# Designing a minibinder against a DUF4189 protein

The target is a DUF4189 domain-containing protein from Alphaproteobacteria.

Target sequence: MKPDSKLRAIVVAGIILALPDCAHAFDLAGAWATSAGQCGKVFARKGRANQVTFTNFSGVYGGGFIAEADRLRGKFENCKIKSRKDDGKDLNIIVSCASGIMVSNVQFFLKVVDDDTITREFPGIEGMQVSYHRCKL

Starting binder sequence: DFVELFKKLSEEELEKIMKMMKEMFYKYFKNLMRQHGGGSPNDFEMFSQLEHLFRAIMEFIMAKLAKLQQ

The two are predicted to dock like this:
Amino acid sequence: MKPDSKLRAIVVAGIILALPDCAHAFDLAGAWATSAGQCGKVFARKGRANQVTFTNFSGVYGGGFIAEADRLRGKFENCKIKSRKDDGKDLNIIVSCASGIMVSNVQFFLKVVDDDTITREFPGIEGMQVSYHRCKL
Amino acid sequence: DFVELFKKLSEEELEKIMKMMKEMFYKYFKNLMRQHGGGSPNDFEMFSQLEHLFRAIMEFIMAKLAKLQQ
């Protein structure tokens, strides 16, 4: 047995014990469109990196957003995730959005419907909900 | 009716209408800022919040219209 085998075992066991406590309940990553049938009209892959981006007429087809690990990208702005709180199917995200010279905090009240469907709610505006569908691109 | 008219418009015409609505919103908000003495940090924050609300409303409307076209 190598002298450091017990140290490696301790480190692995420690990593395993620590990892489950940091997981979020829902993986928000992906390209989200407001109409499931319009994903190809809202998003395209471009460039050598095959990066997901917005089409020229994305807004006409209901628009959407691209969620990454630390940000939500819109067609005209980048929003850095400042906080995220998961409470069952409810997902409350505060972002800081930059659009040219303007920066603002925006709150997203999301409800998870299933792995590929979320709704955005607008507290104070009864009856206004926007459904987002994860696009397979 | 409005739904049938909306279905007849091209991508370019719809984008132009949305762009015109955005420009009208910006003109209206600029006038509102002048009435408040505009240019303070609080005024820019209010403008940004209103812009995000306008974008959310446009997404809501366009999502409804896209669903009706299916």

Every structure here, and every gain or loss in binding, is a computer prediction that no experiment has checked.

## Helix 2 and the target's aromatic rings

The first mutant is E11D. Binder E11, in helix 2, lies against the target's F57 and Y61 and hydrogen-bonds to Y61. The swap is expected to hurt, so the starting design remains the baseline. The mutant cannot be placed reliably on the target. Aspartate keeps the charge but is one carbon shorter, and may fall short of the tyrosine.

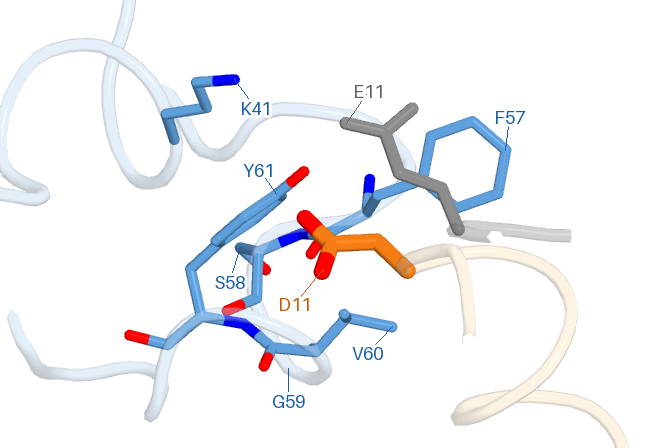
E11D overlaid on the earlier design's pose near target F57 and Y61, with the old side chain gray, the new one orange and target residues blue. Dashes in these pictures mark polar contacts in a single prediction; only those that persist from model to model count as bonds in the text.

K19E reverses a charge on the same helix, where the lysine has no lasting contact with the target. Predicted binding is essentially unchanged, and K19 stays. The glutamate only grazes target F76, which suggests that charge matters little this far out.

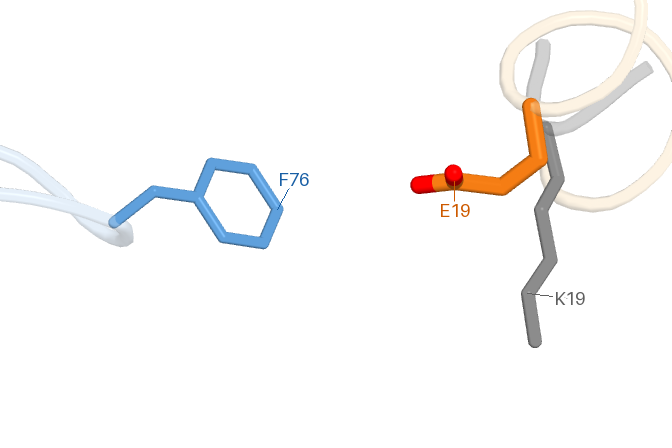
K19E beside target F76.

Binder E15 rests against target F57, and E15S shortens it to serine. This is expected to hurt. No dependable binding arrangement emerges, but a plausible cause is the loss of glutamate's two methylene groups, which can cover an aromatic ring even though the tip is charged.

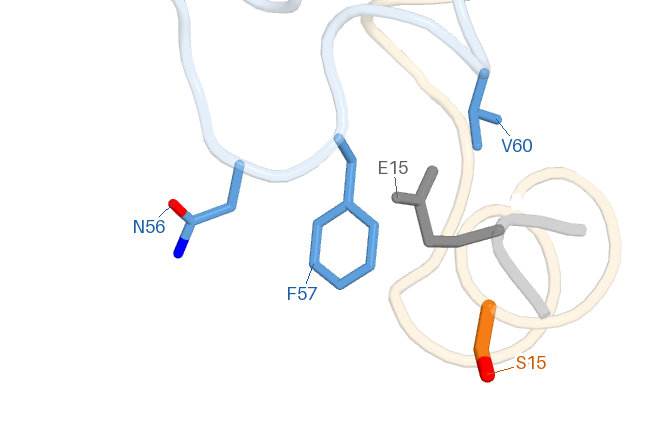
E15S overlaid on the earlier pose, with target N56, F57 and V60.

## Along helix 3

E59G removes a binder side chain that hydrogen-bonds to target Y132. The change is expected to hurt, and it leaves the binder's position uncertain. Glycine cannot replace that bond, and its flexibility may also loosen the helix.

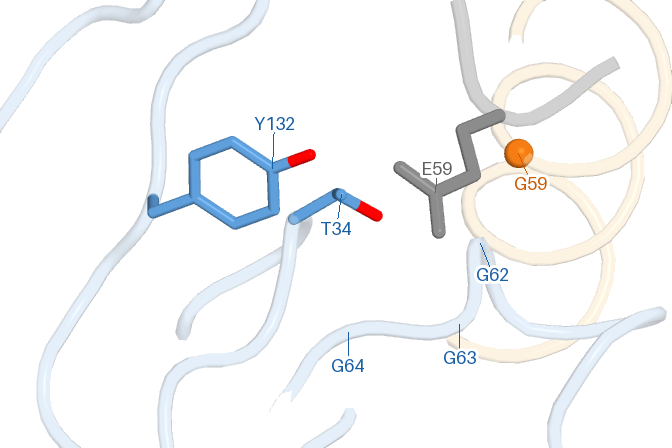
E59G overlaid on the earlier pose, with target T34, G62 to G64 and Y132.

One turn along, binder A63 lightly brushes the target's T34 and G62. The mutant A63I is expected to hurt binding. With no trustworthy model of the complex, the reason is a guess: the helix passes close to target loops here, and a branched isoleucine may not fit.

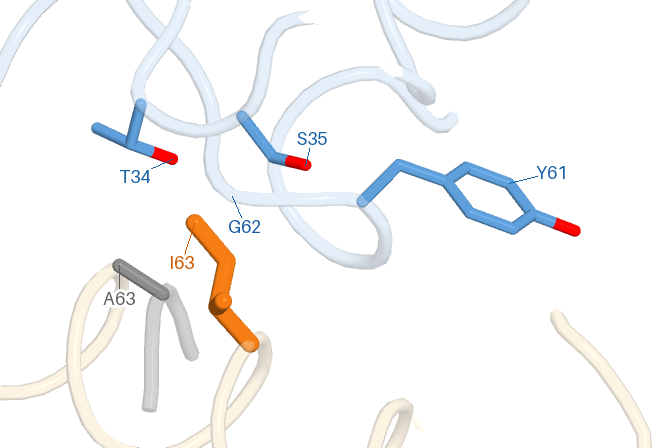
A63I with target T34, S35, Y61 and G62.

The next mutant combines K16R and S48G. Binder K16, in helix 2, makes no consistent target contact, while S48 hydrogen-bonds to target S104. Together they are expected to help, and both enter the baseline.

R16 still has no regular partner, and G48 just skims the target's M102 and S104. Elsewhere, binder E45 gains a hydrogen bond to the backbone of target N105, and binder H52 now meets target F108 and hydrogen-bonds to R120. Removing the serine may let helix 3 settle differently against the strands, but neither swap is tested alone, so neither can take the credit.

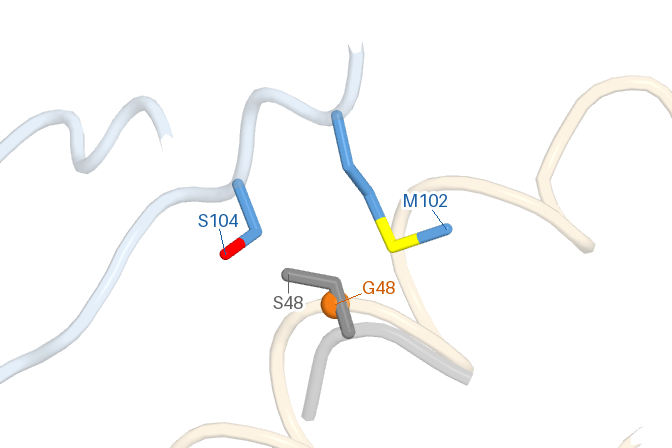
S48G with target M102 and S104.

## Around the target's F57 to Y61

E15N puts asparagine in place of the binder glutamate that leans on target F57. It is expected to hurt badly, and the prediction fails to settle on a bound position. Like serine, asparagine is shorter and uncharged, so lost reach or lost charge could explain both results.

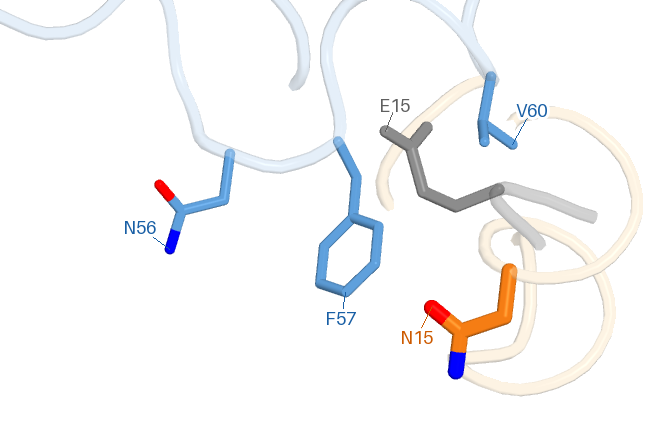
E15N overlaid on the earlier pose, with target N56, F57 and V60.

Binder M18 lies across the target's G59 and V60, and M18L exchanges it for another hydrophobic residue. On this baseline, the swap is expected to hurt a great deal. The binder's placement becomes unreliable. Branched leucine may adapt less easily than flexible methionine, though there are no contacts to confirm that.

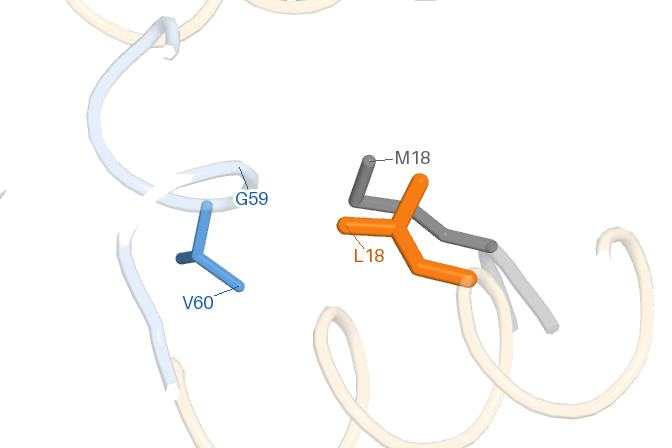
M18L with target G59 and V60.

A66V enlarges an alanine near the end of binder helix 3 that has no stable contact with the target. This is expected to help greatly, and V66 joins the baseline. The valine nestles against the target's Q38 and Y61. Its two extra methyl groups probably bridge a gap that alanine leaves open, adding nonpolar contact without any polar group to satisfy.

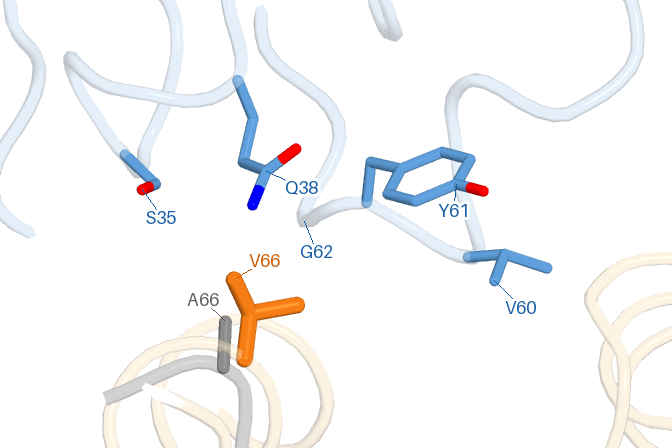
A66V with target S35, Q38, V60, Y61 and G62.

With V66 in place, M18L is tried again, replacing the same methionine over target G59 and V60. This time it is expected to make no real difference, and M18 is retained. Leucine touches both of those residues, so it evidently can fit. Perhaps the added support from V66 lets the interface absorb a change that unsettled it before. The same swap can fare very differently on two baselines.

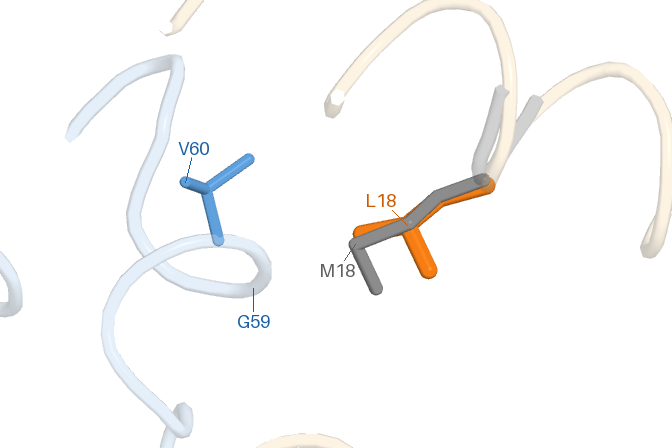
M18L in the V66 design, with target G59 and V60.

## The helix ends and the target's loops

In the current baseline, binder E59 touches the target's T34 and Y132, and hydrogen-bonds to both Y132 and the backbone of G64. E59Y is expected to hurt severely, with no convincing complex to inspect. Tyrosine can form hydrogen bonds, but its bulky, neutral ring is probably a poor substitute for a carboxylate that serves two partners. Together with glycine, it suggests a site with specific polar needs.

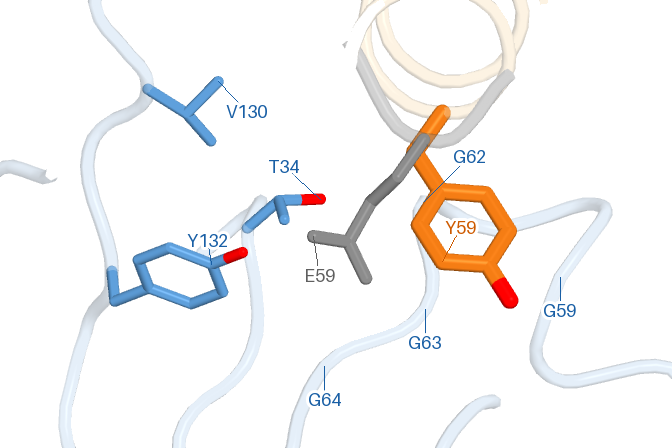
E59Y with target T34, G62 to G64, V130 and Y132.

Q70M changes the binder's last residue, which hydrogen-bonds to target S35. The expected effect is neutral, so Q70 stays. Methionine gives up the bond and makes only glancing contact with S35. A hydrogen bond at a mobile chain end, in competition with water, may be worth little.

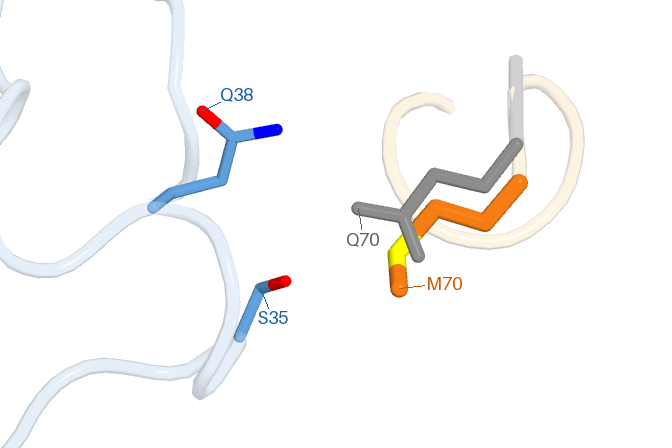
Q70M with target S35 and Q38.

Near the other terminus, F6 in binder helix 1 only just reaches target V60. F6I is expected to hurt. The isoleucine has no persistent target contact, and binder E11 loses its hold on the target's F57 and Y61, including the hydrogen bond. The phenylalanine therefore seems to act indirectly, perhaps by bracing the start of helix 2.

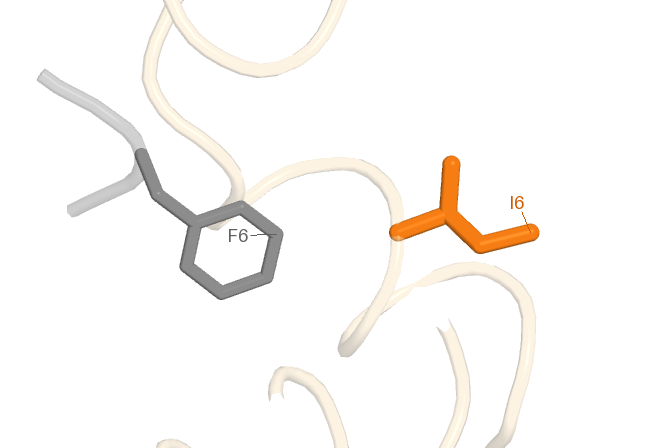
F6I with the old binder overlaid on the new pose, and no target residue near enough to draw.

## The target's F76, E77 and neighboring strands

Binder H52 hydrogen-bonds to the target's E77 and R120 while sitting against V106 and F108. The swap H52I is expected to hurt. Of those partners, isoleucine keeps only V106. Binder E45 also loses its contacts with target S104 and N105, and binder E51 loses a hydrogen bond to target S99. Histidine likely suits this mixed patch because its flat ring can both lie against nonpolar groups and donate or accept hydrogen bonds.

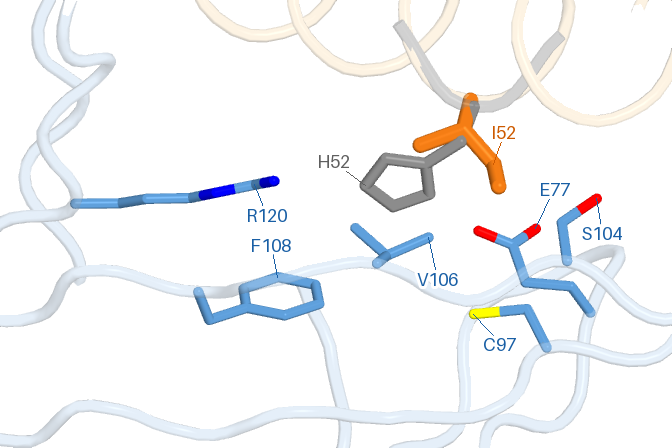
H52I with target E77, V106, F108 and R120.

K22R replaces a lysine in binder helix 2 that makes faint contact with target F76. It is expected to help, and R22 is carried into the baseline. Arginine makes fuller contact with F76. Since the charge is the same, the likely advantage is its longer reach and flat guanidinium group, which pairs well with aromatic rings.

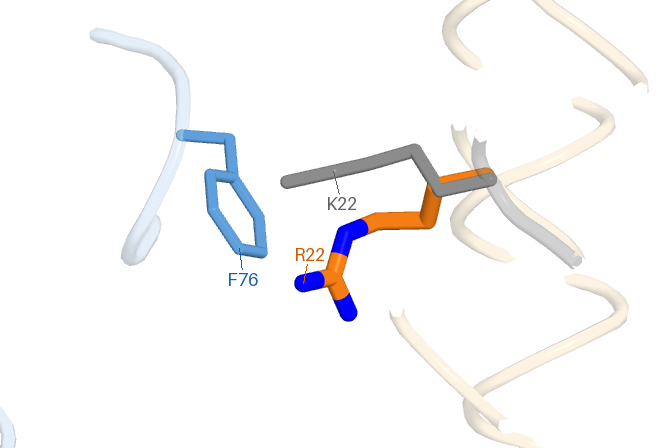
K22R beside target F76.

## The target's F57 and Y132 regions

E15N returns on the baseline containing V66 and R22, again removing the binder glutamate that covers target F57. Once more it is expected to hurt badly. This time a bound arrangement is available, and it shows N15 without any sustained target contact. That supports the idea that position 15 needs reach, a need the gains elsewhere do not appear to offset.

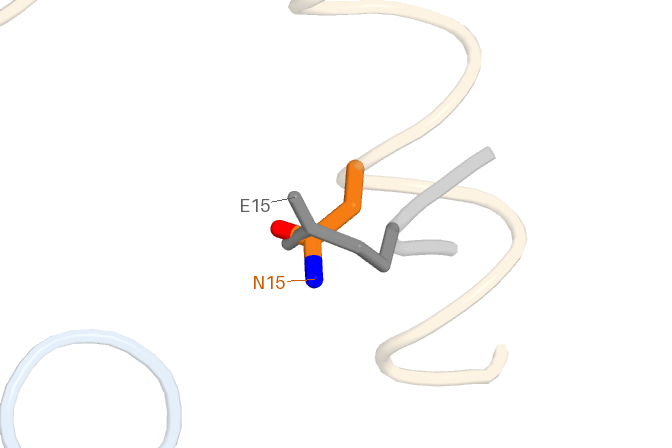
E15N with the old binder overlaid on the new pose, and no target residue near enough to draw.

E11R and E59R together reverse two binder charges. E11 contacts the target's F57 and Y61, while E59 contacts its T34, G64 and Y132, and both make hydrogen bonds. The pair is expected to hurt heavily, and the binder has no credible placement. Arginine is larger and donates hydrogen bonds where glutamate accepts them, so it could disrupt either site. The damage cannot be divided between the two swaps.

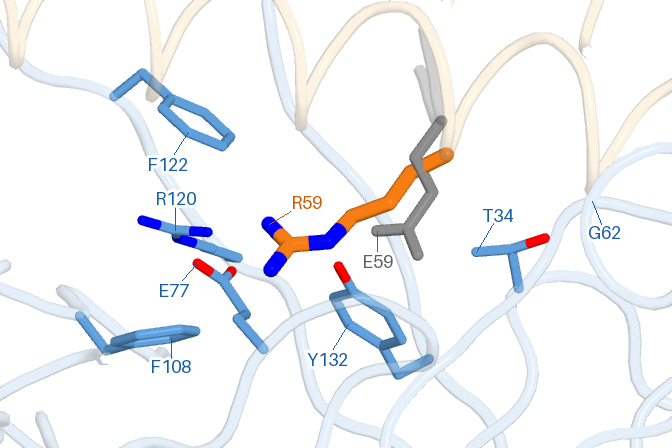
E59R overlaid on the earlier pose, with target residues including T34, R120, F122 and Y132.

Binder F60, in helix 3, covers the target's M128, Q129 and V130. A large penalty is expected for F60R: it should hurt considerably. Arginine still reaches M128 and V130, but puts a charge on a mostly greasy surface.

The effects also spread along the helix. Binder Q49 and H52 gain contacts with target V106 and R120, respectively, but E45 loses target S104, and both E45 and Q49 lose their hydrogen bonds to the backbone of target N105. Binder E51 also ends up close to the like-charged target E77. The lost ring and this rearrangement probably both contribute.

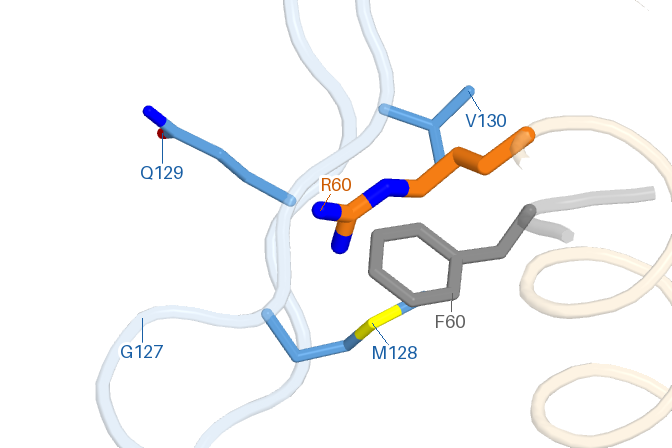
F60R with target G127, M128, Q129 and V130.

## The resulting design

The best design carries K16R, K22R, S48G and A66V. It is predicted to bind far better than the starting design, and its interface is modelled with confidence.

Final binder sequence: DFVELFKKLSEEELERIMKMMREMFYKYFKNLMRQHGGGSPNDFEMFGQLEHLFRAIMEFIMAKLVKLQQ

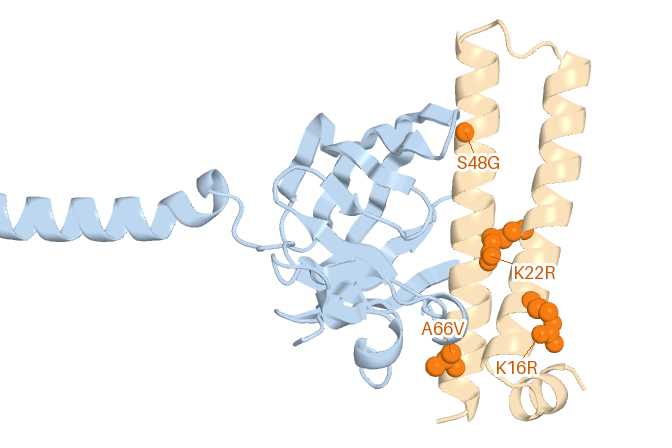
The whole final complex, with the target pale blue, the binder pale orange and the side chains that differ from the start as orange spheres.

## What this target wants

On binder helix 2, the predictions favor long side chains against the target's aromatic rings: glutamate at 11 for F57 and Y61, glutamate at 15 for F57, and arginine at 22 for F76. Position 18 offers a hydrophobic surface to target G59 and V60, with methionine the safer choice across baselines. Binder F6 appears to support this region from helix 1.

On helix 3, they favor histidine at 52 for the target's mixed E77, V106, F108 and R120 patch, and glutamate at 59 for hydrogen bonds to target G64 and Y132. Phenylalanine at 60 suits target M128 and V130. Position 63 does better with small alanine, while 66 prefers valine against target Q38 and Y61. G48 is favored in combination with R16. Binder L53, A56 and I57 add nonpolar contacts with target I125, F122 and M128, though none is varied here.

The predictions argue against shortening binder residues 11 or 15, replacing the carboxylate at 59, making 52 purely hydrophobic, putting a positive charge at 60 or crowding 63. Positions 19 and 70 look more forgiving, each tolerating the one swap tried there.